Scientist: The target is the flagellar protein FliJ from Salipiger: MTPKQVRSLELVKRMRKLDLEAKAGRLGELRHKEAMLSGEMARLSDLLMRDNAQQPVETASYIPLFVKSVTAQSKIIEEHLTQTSAEREIQEEAVREAFGEVKSLDIVIGNAKAEIQAVRAKKEAAELEEIALMIHQRGKAHRTIR

The starting minibinder is: MEEEEEELEEEIEEIEALLEEMYEILEELVEALREARSEGDTELEEFLIREIRRLSRLIEREIKAARRLIREARRRRRRRRR

In silico complex, binder last:
């Protein structure tokens, strides 16, 4: 693998990291929406228990209509929560897949860089050995004149 | 409710930052592609073309996501004026 190919893989890894960040952001959105919907369901349930006991006399005739309204709203929110939870599970898989892609590129790039460095170091060592031999041979020729 | 609006704006800002970086990477990939073509490295050229197409699709997805969030944030502001 060439240094230019490694550079290109590093660009692709940056792209994969940005894709992962986008997918993780969407997962955070879905988790937050789940928390909000779950909180709203808890609030409506609590409202039903408290309002029956705490309603002023002036509004007591609205209790059955209020209960029907809150129950209908709870059903709508439950449907949204189920859909949002299903979407979150799909998004969790997308995040895991994107993370795996980044990790795979990390390994490939790291191995390629180490190989390139090892080849370069071996070539440099061989070049330095040739230079040292040339210097030594010049030194022997000069000292032979003694 | 106000918290939801602030969260939408933060998400929009995050997408905008991602888009900036994606456009920077796109420029660098196009430069790498031109270099691979000039050197006759057809294997690298084909690889870079595929990755540029993938990045273009990711950019499109992020733009659509940002547009949705901006419309939603504007709707929530208008609904809360009283």
């Amino acid at each position: 693998m060439t240094p230019k190919q490694v550079r290109s893989l590093e660009l692709v890894k940056r792209m994969r990291k940005l894709d992962l960040e986008a997918k993780a952001g969407r997962l955070g959105e879905l988790r937050h929406k789940e928390a909000m919907l779950s909180g709203e369901m808890a609030r409506l349930s609590d409202l039903l228990m408290r309002d029956n006991a705490q309603q002023p006399v002036e509004t007591a005739s609205y209790i059955p209509l209020f209960v029907k309204s809150v129950t209908a709203q709870s059903k709508i929110i439950e449907e949204h929560l189920t859909q949002t939870s299903a979407e979150r599970e799909i998004q969790e898989e997308a995040v895991r897949e994107a993370f795996g892609e980044v990790k795979s590129l990390d390994i490939v790039i790291g191995n390629a860089k180490a190989e390139i460095q090892a080849v370069r170091a071996k070539k440099e060592a061989a070049e330095l050995e040739e230079i040292a031999l040339m210097i030594h041979q010049r030194g022997k020729a000069h000292r032979t004149i003694r | 409710m106000e918290e939801e609006e602030e969260e939408l704006e933060e998400e929009i800002e995050e997408i905008e930052a991602l888009l900036e970086e994606m456009y920077e990477i796109l420029e660098e990939l196009v430069e790498a592609l031109r270099e691979a073509r000039s050197e006759g490295d057809t294997e690298l050229e084909e690889f870079l073309i595929r990755e540029i197409r993938r990045l273009s699709r990711l950019i499109e997805r992020e733009i659509k996501a940002a547009r949705r969030l901006i419309r939603e944030a504007r709707r929530r502001r208008r609904r809360r004026r009283r």

Colleague: All the structures and binding outcomes we discuss are computed, and none is measured.

Scientist: What does L18F/R54E do to the starting binder?

Colleague: It is predicted to weaken binding, so the start remains the incumbent, our best design so far. In the binder's first helix, Phe18 adds target Ala22 to an existing contact with target Leu18. In the second, Glu54 gives up arginine's salt bridge to target Glu101 and most of its packing against Met15 and Arg16. Those losses may outweigh the gain.

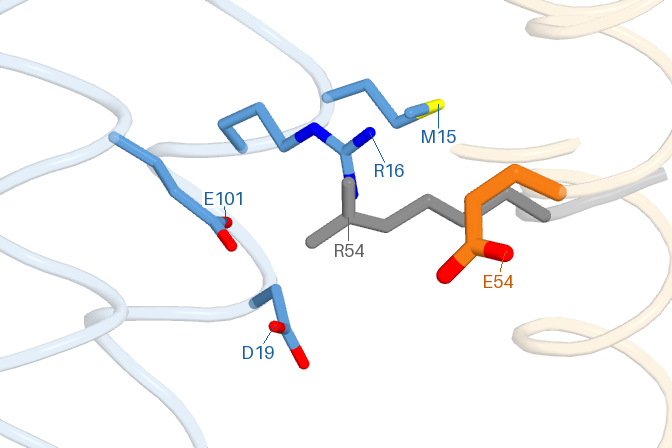
R54E is shown near target Met15, Arg16 and Glu101, with the old side chain gray, the new one orange and target residues blue. Dashes in these pictures mark polar contacts in a single prediction; a bond that most other predictions lack is treated as absent in the text.

Scientist: What about E14R/I25L?

Colleague: This variant is a better predicted binder and becomes the incumbent. Binder Glu14 has no steady partner, whereas the longer arginine hydrogen-bonds to the backbone of target Glu21 and rests against Gly25. Binder Leu25 keeps target Arg14 and Met15 while trading Leu18 for Leu11. Either first-helix swap could be responsible.

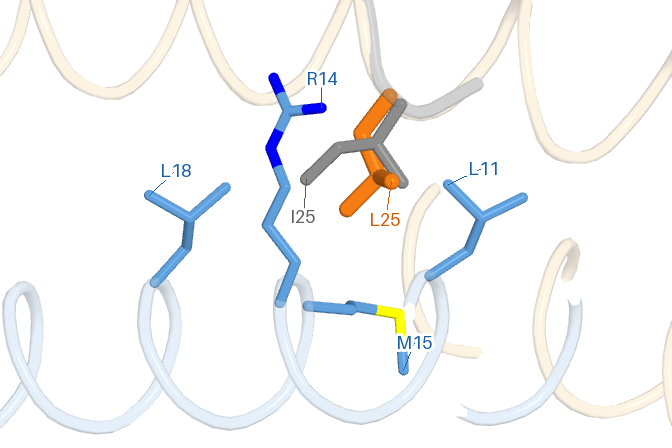
I25L is shown with target Leu11, Arg14, Met15 and Leu18.

Scientist: And R14H/L55Y on that background?

Colleague: The modelled interface deteriorates sharply. Binder His14 only grazes target Glu21, probably being too short for arginine's hydrogen bond. Tyr55 still meets target Met15, but binder Glu4, Glu7 and Glu11 lose their contacts. Lost reach and added bulk may both contribute.

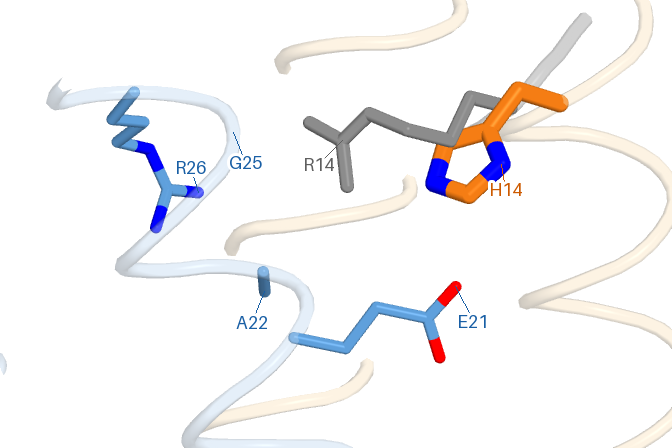
R14H is shown with target Glu21, Ala22, Gly25 and Arg26.

Scientist: How does M22W/L29E fare?

Colleague: It is predicted to be severely damaging. In the incumbent, Met22 and Leu29 lie against target Leu18 and Leu11, respectively. The variant cannot be placed reliably, so I can only infer that a bulky ring, a charge or both suit these hydrophobic contacts poorly.

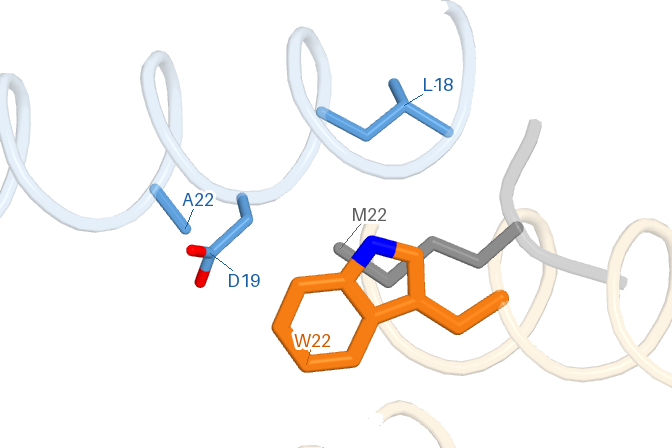
M22W is shown with target Leu18, Asp19 and Ala22.

Scientist: What happens with E7A/L69V?

Colleague: Predicted binding is essentially unchanged, and the incumbent stays. Alanine removes binder Glu7's hydrogen bond to target His32, suggesting that bond is dispensable. Binder position 69 only brushes target Glu29 with either side chain.

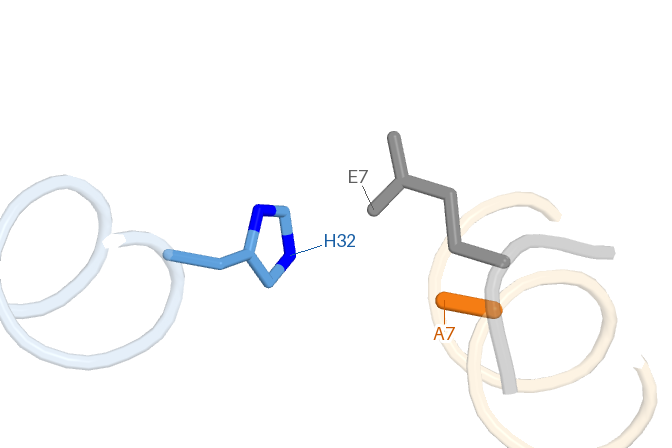
E7A is shown beside target His32.

Scientist: And M22V/E35K?

Colleague: That is a far poorer predicted binder. Val22 still contacts target Leu18, but binder Leu18 loses target Glu21, and Lys35 drops a faint contact with target Lys4. Valine is shorter than methionine and less suited to helices, while lysine might repel Lys4. Neither effect is isolated.

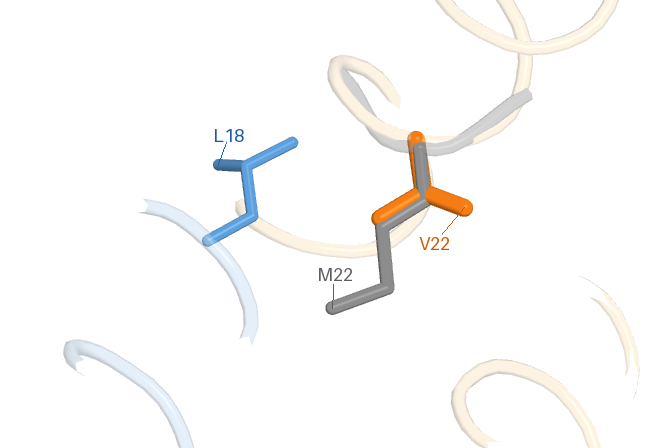
M22V is shown beside target Leu18.

Scientist: What comes of D41E/R61A?

Colleague: The pair is predicted to be tolerated, without displacing the incumbent. In the binder's loop, Glu41 loses aspartate's hydrogen bond to target Gln5. Ala61 loses arginine's salt bridge to target Asp19, but also removes a positive charge near target Lys23, which may compensate.

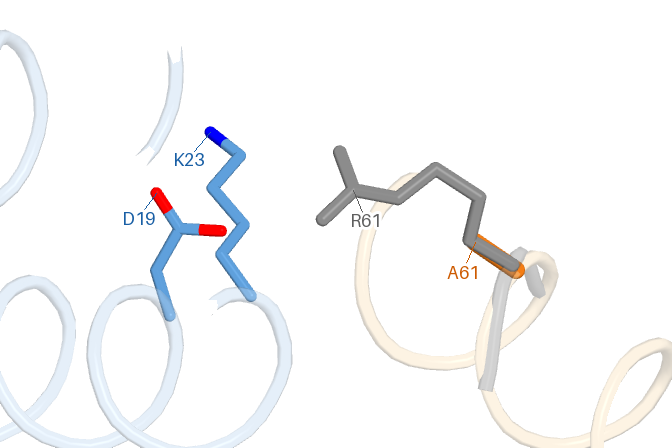
R61A is shown with target Asp19 and Lys23.

Scientist: How about F47I/R61H?

Colleague: It is predicted to diminish binding. Binder Phe47, in the second helix, covers target Leu9 and Val12, whereas neither Ile47 nor His61 finds a steady partner. Binder Glu4, Glu11 and Leu44 also lose packing. Since the previous variant tolerates losing Arg61, the missing phenyl ring is the likelier cause.

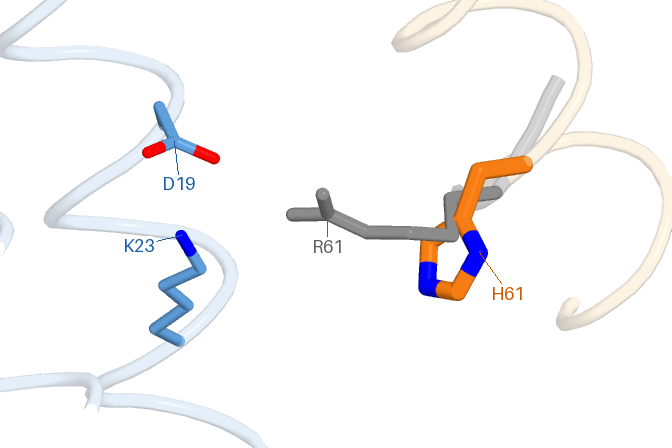
R61H is shown with target Asp19 and Lys23.

Scientist: What does L25W/E39D do?

Colleague: It is predicted to weaken binding greatly. The incumbent's Leu25 sits among target Leu11, Arg14 and Met15, and its Glu39 forms a salt bridge with target Lys4. Tryptophan may crowd its site and aspartate may fall short, but the variant has no dependable bound arrangement to confirm either.

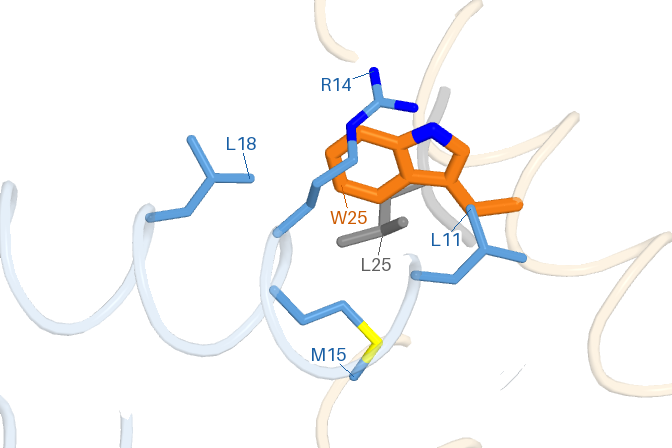
L25W is shown with target Leu11, Arg14, Met15 and Leu18.

Scientist: And E21D/L55V?

Colleague: The modelled interface deteriorates badly. Yet binder Asp21 still meets target Leu18, with the like-charge pairing to target Glu21 gone, and Val55 still meets target Met15. The contacts don't explain the drop, though both replacements are shorter and less favorable in helices.

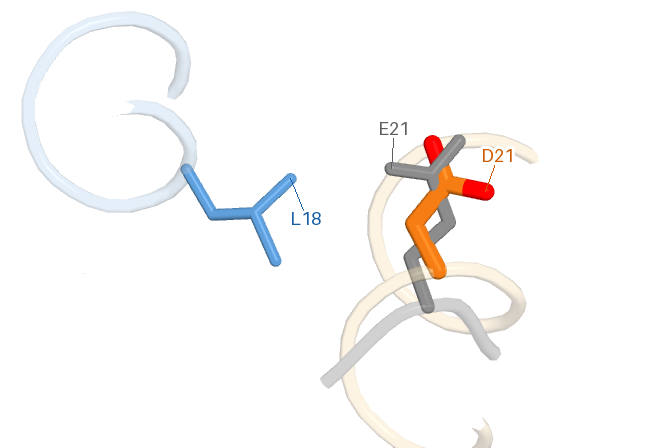
E21D is shown beside target Leu18.

Scientist: Where does L18S/D41L land?

Colleague: Predicted binding is about level, so neither swap is kept. Binder Ser18 gives up leucine's packing against target Glu21 and Ala22, and Leu41's side chain cannot hydrogen-bond to target Gln5. Other first-helix contacts fade too, while binder Leu69 settles against target Glu29, perhaps offsetting some of the loss.

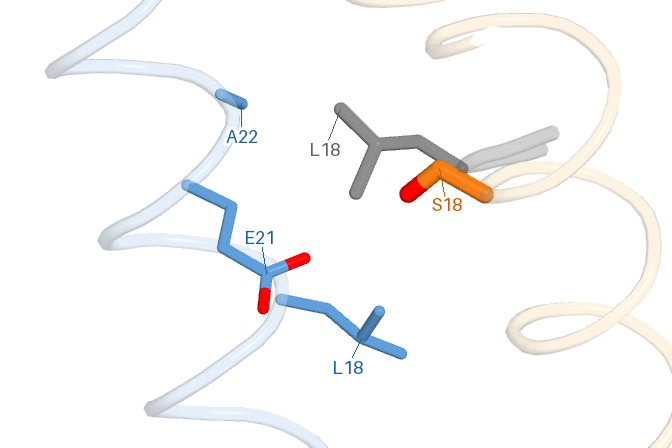
L18S is shown with target Leu18, Glu21 and Ala22.

Scientist: What about F47Y/E51D?

Colleague: This is a much poorer predicted binder. Tyr47 keeps target Leu9 but loses Val12. Binder Asp51 touches target Val12 and Met15 but lacks glutamate's salt bridge to Arg16. An added hydroxyl may suit the hydrophobic patch poorly, and the shorter acid may not reach its partner.

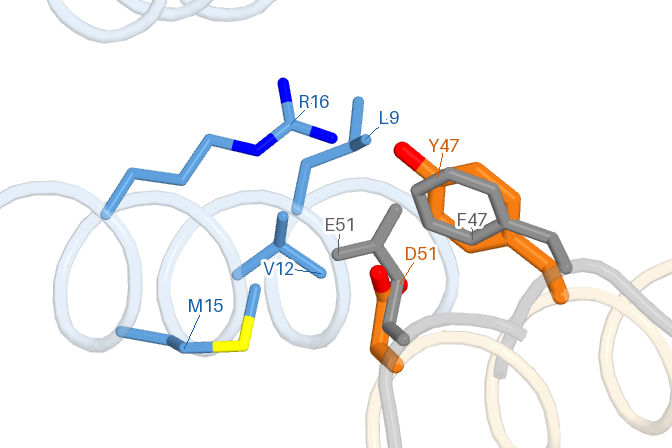
F47Y/E51D is shown with target Leu9, Val12, Met15 and Arg16.

Scientist: And F47N/R61Y?

Colleague: It is predicted to be very damaging. Binder Tyr61 exchanges the salt bridge to target Asp19 for packing and a hydrogen bond with Arg26. Small, polar Asn47 leaves target Leu9 and Val12 behind, and binder Leu44 loses target Gln5. Again, this suggests Phe47 matters.

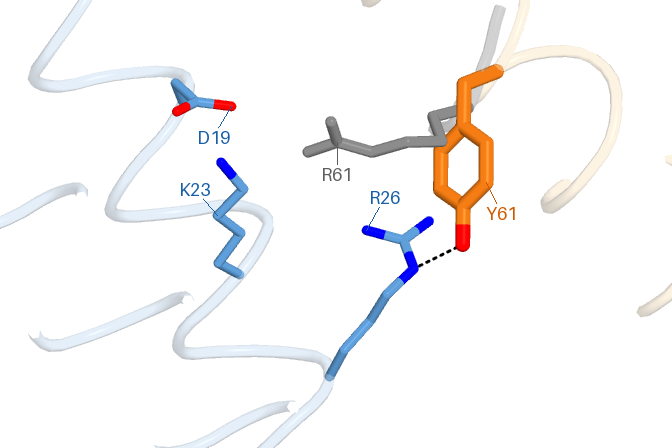
R61Y is shown with target Asp19, Lys23 and Arg26.

Scientist: How does E6R/E28D compare?

Colleague: It is predicted to be tolerated, and the incumbent stands. Binder position 6 has no lasting target contact either way. Asp28 loses the salt bridge to target Arg14 but stays against target Leu11, so that bridge seems expendable here.

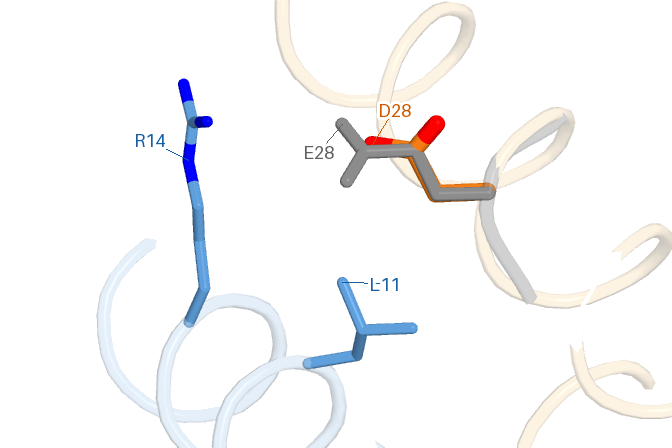
E28D is shown with target Leu11 and Arg14.

Scientist: What follows from E4D/R61E?

Colleague: The modelled interface holds roughly steady, and neither swap carries forward. Binder Asp4 only skims target Met36, where glutamate packs, and Glu61 loses the bridge to target Asp19. As with alanine, removing a positive charge near target Lys23 may balance that loss.

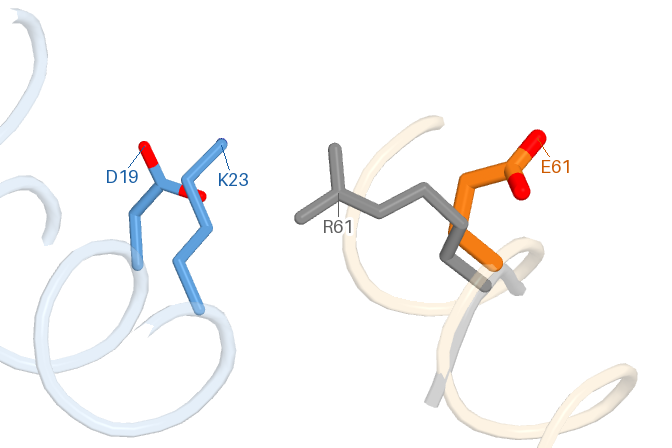
R61E is shown with target Asp19 and Lys23.

Scientist: And E11N/L48D?

Colleague: This pair is predicted to boost binding, making it the new incumbent. Binder Asn11 stays against target Glu29 without glutamate's like charge. Asp48 hydrogen-bonds to target Ser8, which leucine hardly reaches. New salt bridges join binder Arg14 to target Glu29 and binder Glu28 to target Arg7, although binder Glu7's hydrogen bond goes. Less repulsion and a better polar match could both help.

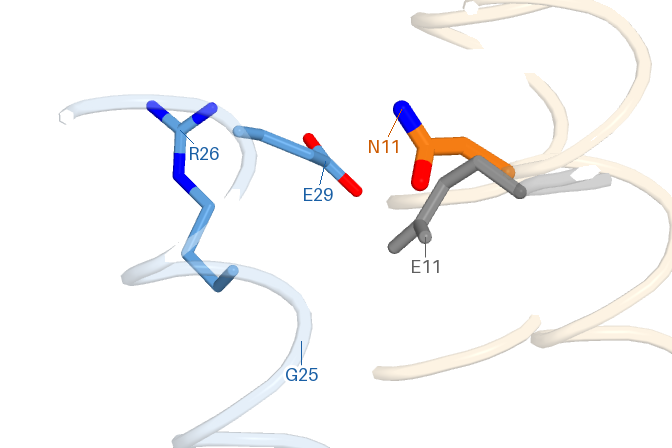
E11N is shown with target Gly25, Arg26 and Glu29.

Scientist: What does E28Y/E39P do from there?

Colleague: It is predicted to diminish binding drastically, and no trustworthy placement emerges. The swaps remove the acids pairing binder Glu28 with target Arg7 and Arg14, and binder Glu39 with target Lys4. Proline may also disturb the end of the first helix.

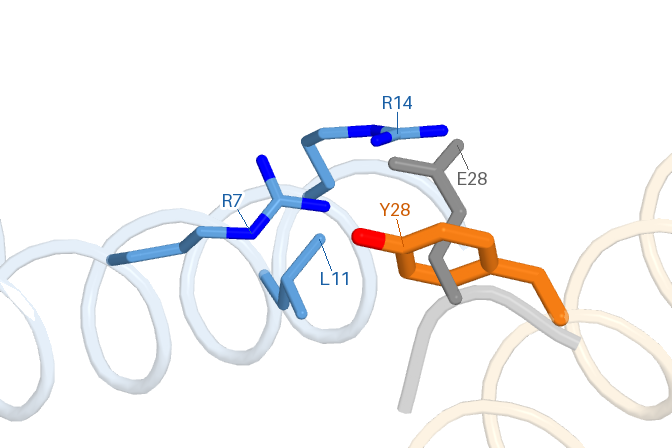
E28Y is laid onto the earlier design's pose, beside target Arg7, Leu11 and Arg14.

Scientist: How about E7T/L25F?

Colleague: It is a poorer predicted binder, so the incumbent stays. Thr7 preserves contact with target His32, and Phe25 adds target Leu18. However, binder Glu21 loses that same leucine and binder Glu28 loses target Arg7 and Leu11, while Asp41 gains a bridge to target Lys4. The larger ring may displace its neighbors.

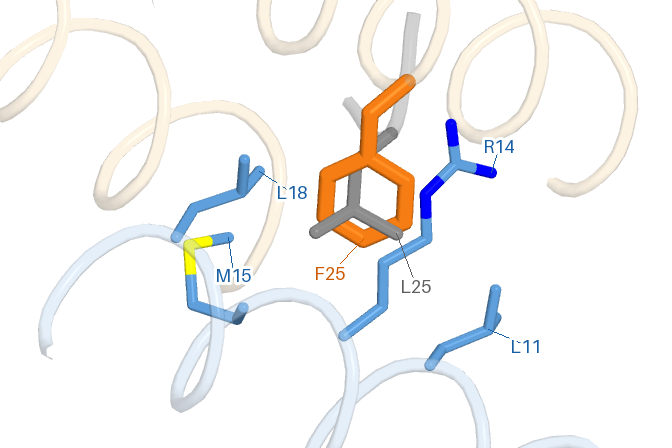
L25F is shown with target Leu11, Arg14, Met15 and Leu18.

Scientist: Which design is best overall?

Colleague: The one carrying E11N/E14R/I25L/L48D, a far better predicted binder than the start, with a confidently modelled interface: MEEEEEELEENIERIEALLEEMYELLEELVEALREARSEGDTELEEFDIREIRRLSRLIEREIKAARRLIREARRRRRRRRR

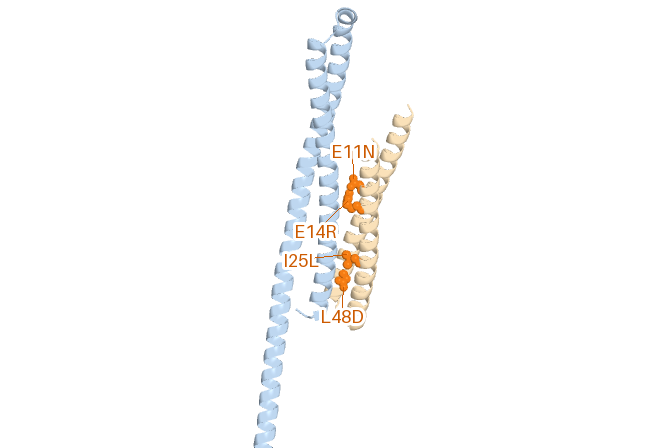
The final complex shows the target in pale blue and the binder in pale orange, with side chains that differ from the start as orange spheres.

Scientist: So what does this target want from a binder?

Colleague: The predictions favor a closely fitted hydrophobic center, though paired swaps make each position's role an inference. That means binder Met22 against target Leu18, leucines at 25, 29 and 55 along target Leu11 and Met15, and Phe47 over target Leu9 and Val12.

Around it, they favor binder Arg14 and neutral Asn11 near target Glu29, Asp48 bonding to target Ser8, an acid at 28 by target Arg7 and Arg14, and glutamates at 39 and 51 reaching target Lys4 and Arg16. Binder positions 6, 7, 41, 61 and 69 appear more forgiving. The predictions argue against large rings at 22, 25 or 55, valine at 22 or 55, a charge at 29, and replacing Phe47.